A single methionine, long, flexible and oily, lay in a stretch of helical surface that also carried aromatic rings, small alanines and a neighbouring pair of arginines. This was the binding site on our target, a bacterial four helix bundle protein.

The target sequence: MSTFNDYRNLEVWQRAMGIAKEIYCLTKSFPPSELYGLTSQMRRATVSIPANIAEGWGRRYTAEFIRFLRQANGSRTELETHLLLSAKIGLSKQERIQPLLTELHILGKRLLRLERTLKQKKNS

The starting design, a 67-residue minibinder: SNEEFKREVYNTAYEEAKAAGDKEIVEELEEHKKEHGDKATPEAFAKLFKIVRKLDDNLKAAAEAAQ

Backbone model:
């Protein structure tokens, strides 16, 4: 079994990295008044997703990995909320955030599938 | 570019940590810069992202304590 670098082959980690790049791109256009507001909150939330996946992968026990995957999903829903708010208050356009909302939905399904697979393996 | 993306993640975290007075996170970021520079390897990203998550945890904890 390889070191912490094996998480790089995980679809969920790769998807989370792609989302993070797009969030940093989107928030570049936000006004400076949001630097410590929504820009900051969105950037931290999006980075926390792959951070939790990678840390959980490095843990010895499957139950710990599942816990980190659930934390990653919490950050995913937090980011989704910020994205929706950004459009509602006029910082972003609905058409611009829709692909990101779709990617977050897909990521959510993949995190849940991975958790279910890990639970089945743990029980067998 | 991936180097540009990484630099933006670093700069955002650095500015936030300084504004918050989080000296431990500032030190971790400075050590990351010394060790990895602007390298955009998956290892460098993972280490940086771990620091950012710690900063996020610290900021959320501080907000809860202020209630």
């Amino acid at each position: 079994m390889s070191t912490f670098n094996d998480y790089r082959n995980l679809e969920v980690w790769q998807r989370a990295m792609g989302i993070a790049k797009e969030i940093y791109c989107l928030t570049k256009s936000f006004p400076p008044s949001e630097l410590y507001g929504l820009t900051s909150q969105m950037r931290r939330a999006t980075v926390s997703i792959p951070a939790n996946i990678a840390e959980g992968w490095g843990r010895r026990y499957t139950a710990e990995f599942i816990r980190f995957l659930r934390q990653a999903n919490g950050s995913r829903t937090e980011l989704e909320t910020h994205l929706l708010l950004s459009a509602k208050i006029g910082l972003s356009k609905q058409e611009r955030i829709q692909p990101l909302l779709t990617e977050l939905h897909i990521l959510g399904k993949r995190l849940l599938r991975l958790e279910r697979t890990l639970k089945q393996k743990k029980n067998s | 570019s991936n180097e540009e993306f990484k630099r933006e993640v670093y700069n955002t975290a650095y500015e936030e940590a300084k504004a918050a007075g989080d000296k431990e996170i500032v030190e971790e970021l400075e050590e990351h810069k010394k060790e990895h520079g602007d390298k955009a390897t998956p290892e460098a990203f993972a280490k940086l992202f771990k620091i950012v998550r710690k900063l996020d945890d610290n900021l959320k904890a501080a907000a809860e304590a202020a209630q």

The binder met the target through its first and third helices. Each candidate carried one edit and was compared with the parent sequence, meaning the best design up to that point. All structures and binding effects here were computed, and none was measured.

## Candidate 1: p.Arg53Ile

In the binder's third helix, p.Arg53Ile replaced an arginine that lay against target Ala51, hydrogen-bonded to Asn52 and formed a salt bridge with Glu55. For binding to the target, the edit was predicted to be harmful. Isoleucine kept only the Ala51 contact, probably because a short hydrocarbon could offer neither the reach nor the polar tip of arginine.

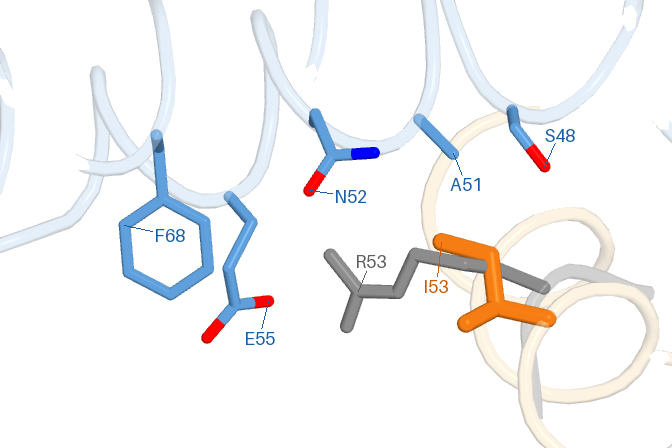
The p.Arg53Ile edit near target Ala51, Asn52 and Glu55, with the old side chain in gray, the new one in orange and target residues in blue. Here and below, any dashes link polar atoms that lie close in one sampled model; some don't hold up in repeat predictions, and the text doesn't count them.

## Candidate 2: p.Ala46Tyr

Binder Ala46, also in the third helix, rested on target Tyr7. Consider p.Ala46Tyr, which tended to leave predicted binding alone. The ring found target Phe4 and Ala54 instead, apparently an even trade, and the parent kept its alanine.

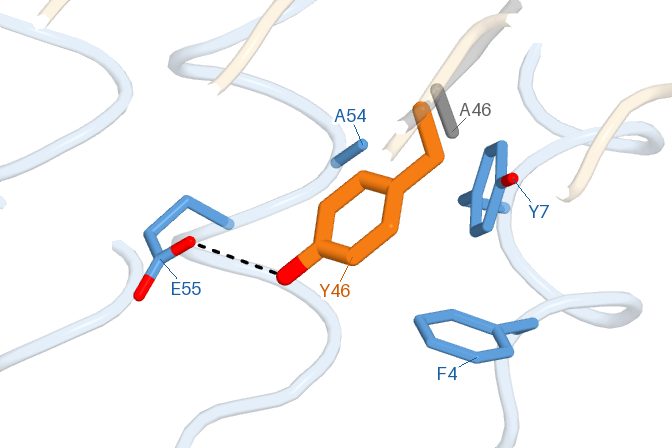
The p.Ala46Tyr edit with target Phe4, Tyr7, Ala54 and Glu55.

## Candidate 3: p.Glu16Ala

In the first helix, p.Glu16Ala trimmed a glutamate that lay against target Ser40 and Arg44, hydrogen-bonding to the serine and pairing with the arginine's charge. For this binder, the edit hindered modelled binding. Alanine only grazed Arg44, suggesting that this positive patch favored an acid long enough to reach it.

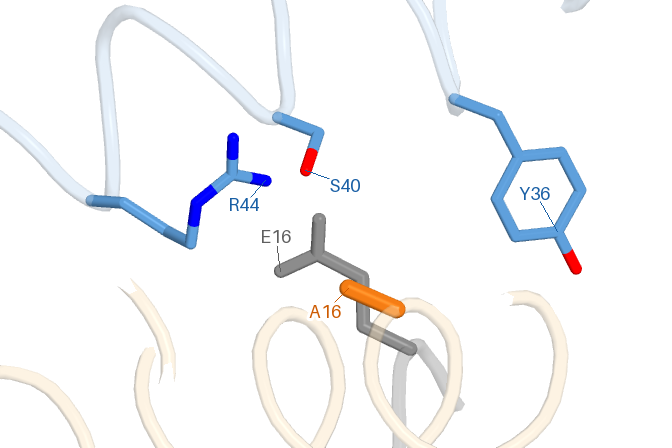
The p.Glu16Ala edit with target Tyr36, Ser40 and Arg44.

## Candidate 4: p.Thr12Pro

The edit p.Thr12Pro changed a first-helix threonine that hydrogen-bonded to target Arg43. It greatly weakened predicted binding, and the binder could no longer be placed reliably. Proline lacks the backbone hydrogen that a helix needs, so a distorted helix may have mattered more than the missing hydroxyl.

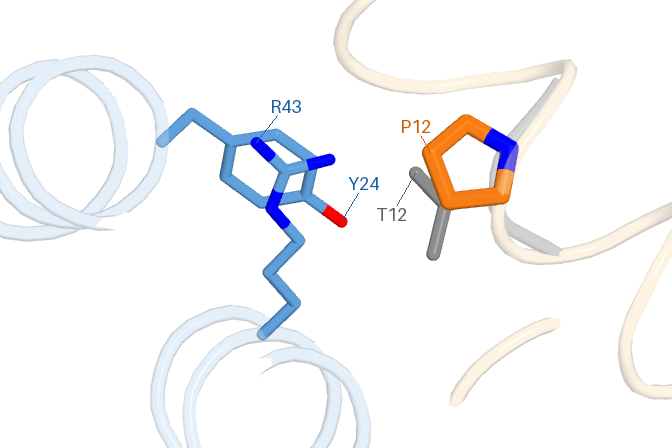
The p.Thr12Pro variant laid onto the earlier design's pose, with target Tyr24 and Arg43.

## Candidate 5: p.Phe45Trp

Binder Phe45, in the third helix, leaned on target Met17. According to the prediction, p.Phe45Trp made the binder worse at holding the target. Tryptophan kept Met17 and added Trp13, but other contacts went: binder Thr12 with target Arg43, binder Arg53 with target Ala51, and binder Lys60 with target Glu78. The larger ring may have nudged the rest of the interface out of place.

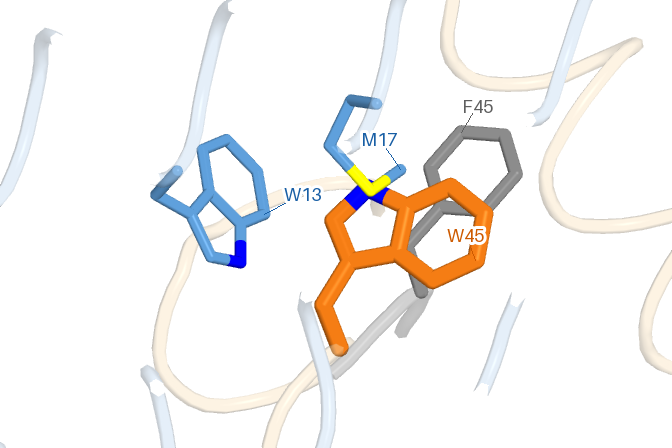
The p.Phe45Trp edit with target Trp13 and Met17.

## Candidate 6: p.Phe49Gln

One turn along, p.Phe49Gln replaced a ring nestled among target Met17, Val47, Pro50 and Ala51. The computed effect on binding was very harmful, and no trustworthy pose emerged. Those target side chains are all nonpolar, so an amide was probably a poor substitute, costly to pull out of water and short of partners once there.

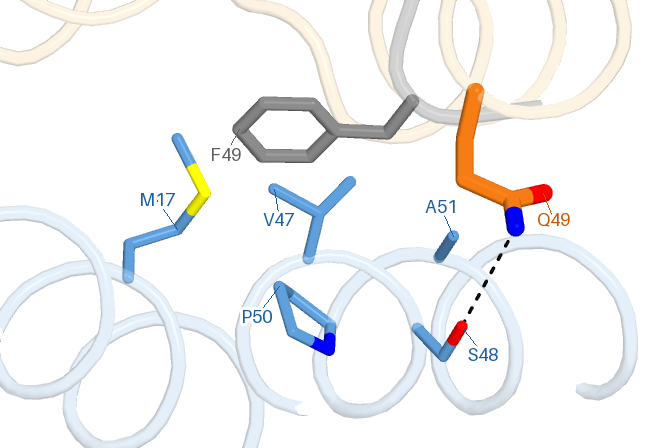
The p.Phe49Gln edit with target Met17, Val47, Ser48, Pro50 and Ala51.

## Candidate 7: p.His36Met

Binder His36 sat in the second helix, without lasting contact with the target. Consider p.His36Met, which tended to improve predicted binding and was carried into the parent sequence. Methionine made no lasting contact either, although binder Glu8 gained packing and a salt bridge with target Arg43. The effect was presumably indirect, perhaps through the binder's own packing, and the contacts left its cause open.

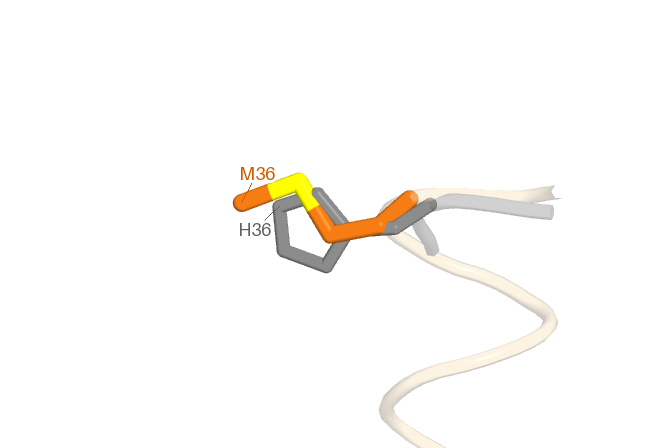
The p.His36Met edit, with no target residue close enough to be drawn.

## Candidate 8: p.Arg53Ile

The edit p.Arg53Ile came up again on the new parent, where the arginine still engaged target Ala51, Asn52 and Glu55. For this binder, it was expected to hinder binding. Isoleucine touched target Ser48 and Ala51 but made no polar links. Binder Phe5 gained target Met17, while binder Glu8 and Ala46 let go of target Arg43 and Tyr7, respectively. Extra packing seemingly could not replace the long, charged side chain.

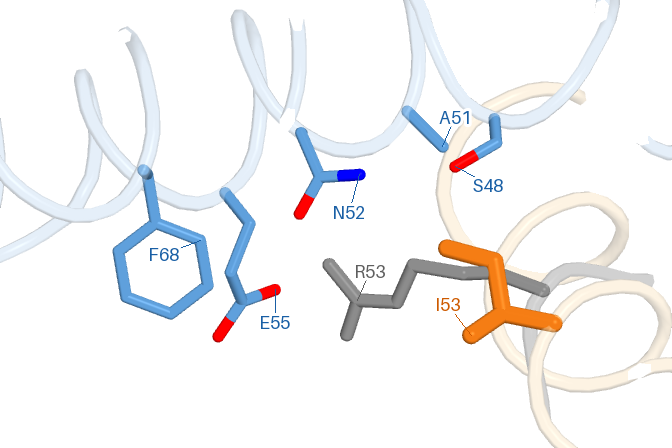
The p.Arg53Ile edit on the new parent, with target Ser48, Ala51, Asn52 and Glu55.

## Candidate 9: p.Thr41Asp

In a binder loop, p.Thr41Asp changed a residue that had no regular partner on the target. It left predicted binding essentially unchanged and was not kept. Aspartate found no partner either, likely explaining the indifference, and the lost packing of binder Glu8 on target Arg43 and binder Glu16 on target Tyr36 seemed to cost little.

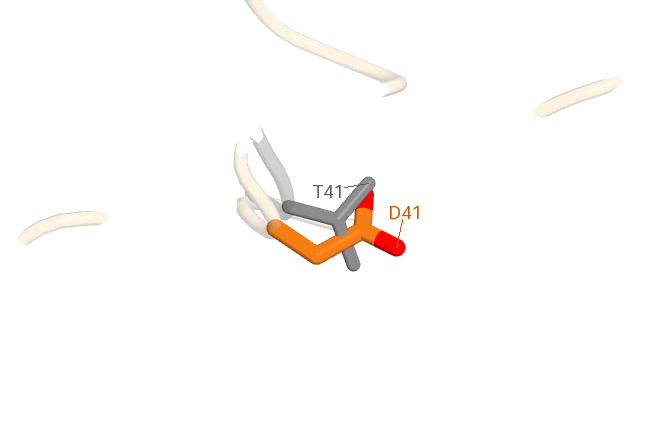
The p.Thr41Asp edit, with no target residue near enough to show.

## Candidate 10: p.Phe5Gln

Early in the first helix, binder Phe5 lay across target Ala20, Lys21 and Tyr24. According to the prediction, p.Phe5Gln made the binder far worse at holding the target, leaving its position uncertain. A methyl group, a lysine's hydrocarbon stem and a tyrosine ring make a good bed for a flat, oily side chain, which glutamine probably could not imitate.

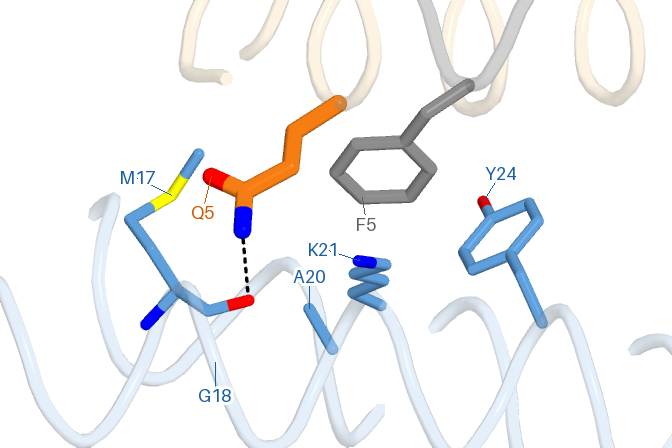
The p.Phe5Gln edit with target Met17, Ala20, Lys21 and Tyr24.

## Candidate 11: p.Phe5Glu

Next, p.Phe5Glu put an acid in place of the same ring, beside target Ala20, Lys21 and Tyr24. For binding to the target, it was predicted to be severely harmful. No dependable pose was found. Any attraction to Lys21 apparently fell well short of making up for the lost nonpolar surface.

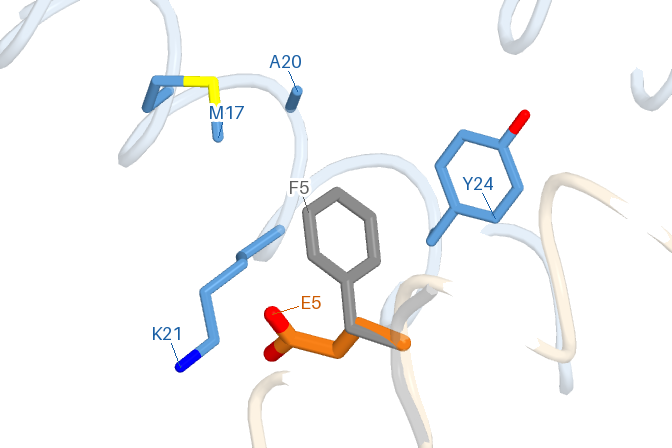
The p.Phe5Glu variant laid onto the earlier design's pose, with target Met17, Ala20, Lys21 and Tyr24.

## Candidate 12: p.Asp56Tyr

Binder Asp56, in the third helix, touched target Arg44 and formed a salt bridge with it. Consider p.Asp56Tyr, which greatly improved predicted binding and joined p.His36Met in the parent sequence. Tyrosine spread across target Ser40, Arg43 and Arg44 and hydrogen-bonded to Arg43. Aromatic rings sit well against arginines, and that broader contact probably helped.

The pose shifted too. Binder Phe5 reached target Met17, and binder Glu16 gained packing on target Leu35 and a salt bridge with Arg43, while binder Glu8 left target Tyr24 and Arg43. Some of the benefit may have come from this reseating.

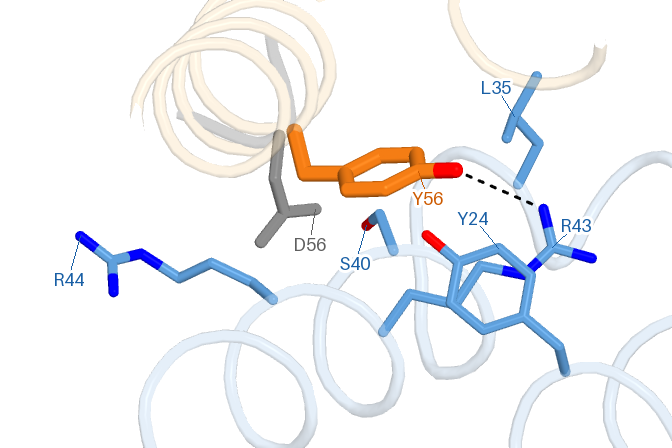
The p.Asp56Tyr edit, with the old binder laid onto the new pose beside target Leu35, Ser40, Arg43 and Arg44.

## Candidate 13: p.Glu8Tyr

In the first helix, p.Glu8Tyr replaced a glutamate that formed a salt bridge with target Lys28. For this binder, the edit was modelled as binding-neutral, so the parent stood. Tyrosine settled against target Tyr24, and binder Lys50 paired with target Glu55. The new contacts seem to have roughly balanced the old one.

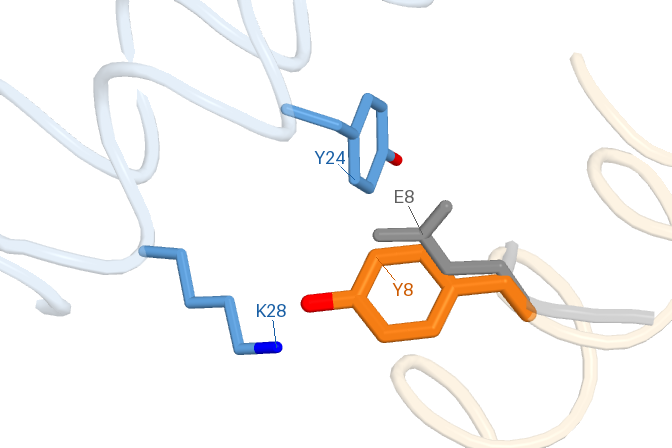
The p.Glu8Tyr edit with target Tyr24 and Lys28.

## Candidate 14: p.Arg53Asp

In the shifted pose, binder Arg53 lay against target Ser48 and Arg44, close to the latter's like charge. The charge reversal p.Arg53Asp weakened predicted binding. Aspartate formed a salt bridge with Arg44 but gave up the packing. Taken with the isoleucine results, this suggested that arginine's length counted for more than a tidy match of charges.

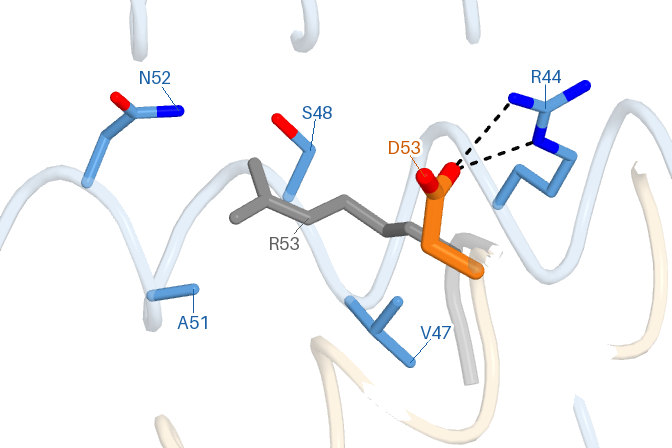
The p.Arg53Asp edit with target Arg44, Val47, Ser48, Ala51 and Asn52.

## Candidate 15: p.Phe49Tyr

The edit p.Phe49Tyr added a hydroxyl to the ring lying among target Met17, Val47, Pro50 and Ala51. According to the prediction, it made the binder worse at holding the target. Those contacts all survived, binder Val52 and Arg53 gained target Val47, and binder Lys50 paired with target Glu55. The contacts therefore did not explain the decline, though a hydroxyl in oily surroundings may have carried a cost.

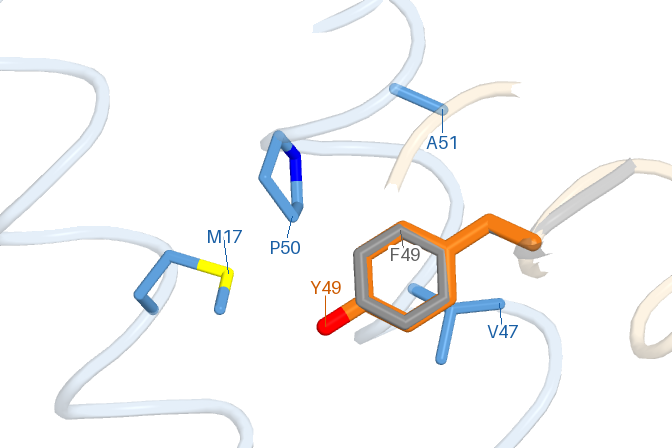
The p.Phe49Tyr edit with target Met17, Val47, Pro50 and Ala51.

## Candidate 16: p.Phe49Asn

With p.Phe49Asn, a small amide replaced that same ring among target Met17, Val47, Pro50 and Ala51. For binding to the target, this was computed to be very harmful. Asparagine reached only Val47 and Ala51. Binder Lys50 gained target Glu55, but binder Phe45 lost target Trp13 and binder Tyr56 lost its hydrogen bond to target Arg43. The patch appeared to want both bulk and a wholly nonpolar partner.

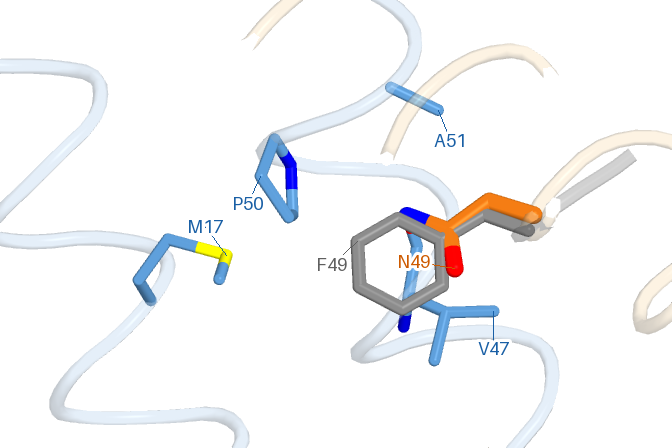
The p.Phe49Asn edit with target Met17, Val47, Pro50 and Ala51.

## Candidate 17: p.Phe45Arg

Binder Phe45 now rested on both Trp13 and Met17 of the target. Consider p.Phe45Arg, which worsened predicted binding sharply. Arginine left both for a salt bridge with target Asp6, near the like charge of target Arg8. Despite some gains elsewhere, binder Pro42 lost target Trp13, binder Phe49 lost target Ala51, and the Tyr56 hydrogen bond to the target broke. With tryptophan also disfavored, a nonpolar ring of moderate size seemed the best fit.

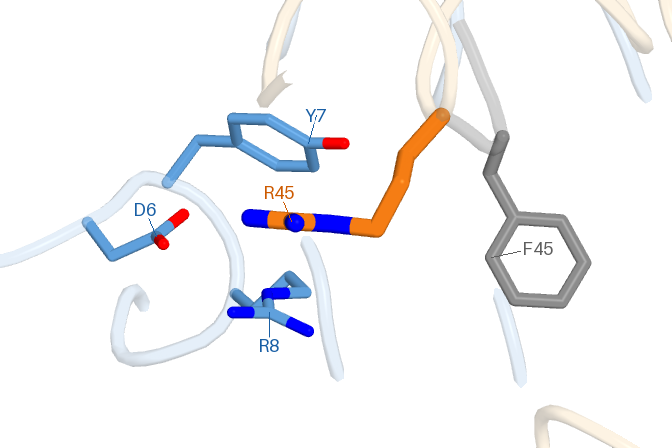
The p.Phe45Arg edit, with the old binder laid onto the new pose beside target Asp6, Tyr7 and Arg8.

## Candidate 18: p.Ala46Arg

The edit p.Ala46Arg lengthened a residue that only brushed target Ala51 and Ala54. For this binder, it was predicted to be binding-neutral and was not adopted. Arginine lay along target Ala54 and Glu55, forming a salt bridge with the latter. As with tyrosine here, new contacts brought no clear gain, perhaps because this spot was peripheral and open to water.

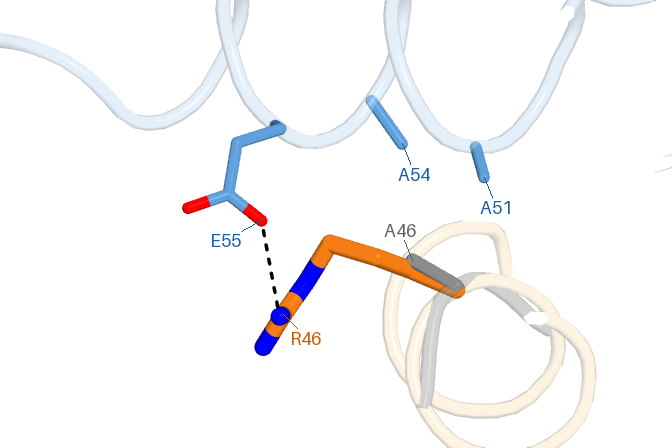
The p.Ala46Arg edit with target Ala51, Ala54 and Glu55.

## Candidate 19: p.Phe5Gly

The edit p.Phe5Gly removed the side chain covering target Met17, Ala20, Lys21 and Tyr24. It greatly weakened modelled binding. Glycine held no steady contact, and hydrogen bonds vanished between binder Asn2 and target Lys21 and between binder Tyr56 and target Arg43. As with glutamine and glutamate, the missing ring was the likely cause, though glycine may also have loosened the helix.

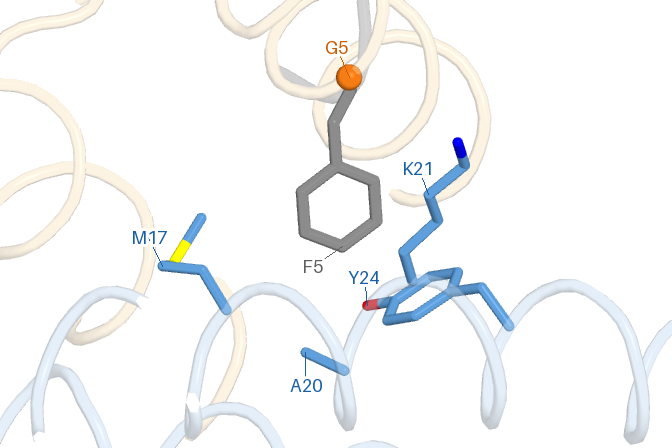
The p.Phe5Gly edit with target Met17, Ala20, Lys21 and Tyr24.

## What the predictions favored

The best design was candidate 12, carrying p.His36Met/p.Asp56Tyr. It was predicted to bind far better than the start, with a confidently modelled interface.

The final sequence: SNEEFKREVYNTAYEEAKAAGDKEIVEELEEHKKEMGDKATPEAFAKLFKIVRKLYDNLKAAAEAAQ

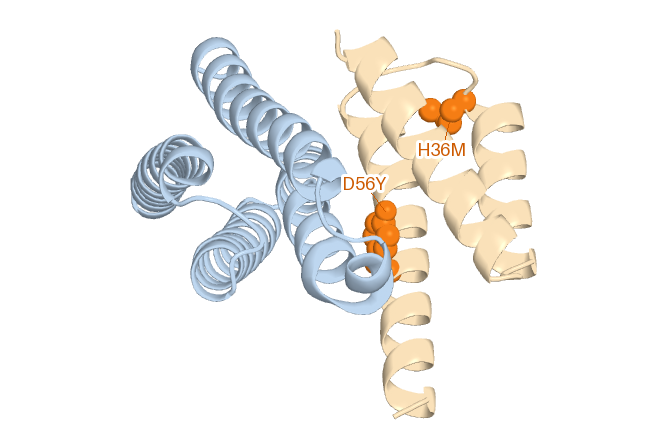
The whole final complex, with the target in pale blue, the binder in pale orange and the side chains that differ from the start as orange spheres.

Above all, the predictions favored phenylalanines around target Met17. Binder Phe5 also covered target Ala20, Lys21 and Tyr24, binder Phe45 reached target Trp13, and binder Phe49 lay on target Val47, Pro50 and Ala51. Every replacement tried at these positions fared worse, even the closely related aromatics.

Around target Arg43 and Arg44, they favored tyrosine at binder position 56, glutamate at 16 and a long arginine at 53, with binder Asp57 also pairing with Arg44 in the final model. Methionine was preferred to histidine at binder position 36, for reasons that remained unclear, while positions 8, 41 and 46 tolerated the edits tried.

The things to avoid, by these predictions, were small or polar replacements for the phenylalanines, extra bulk at 45, a hydroxyl at 49, shorter side chains at 16 and 53, and proline within the first helix. A new salt bridge was never enough to pay for lost packing at 45 or 53.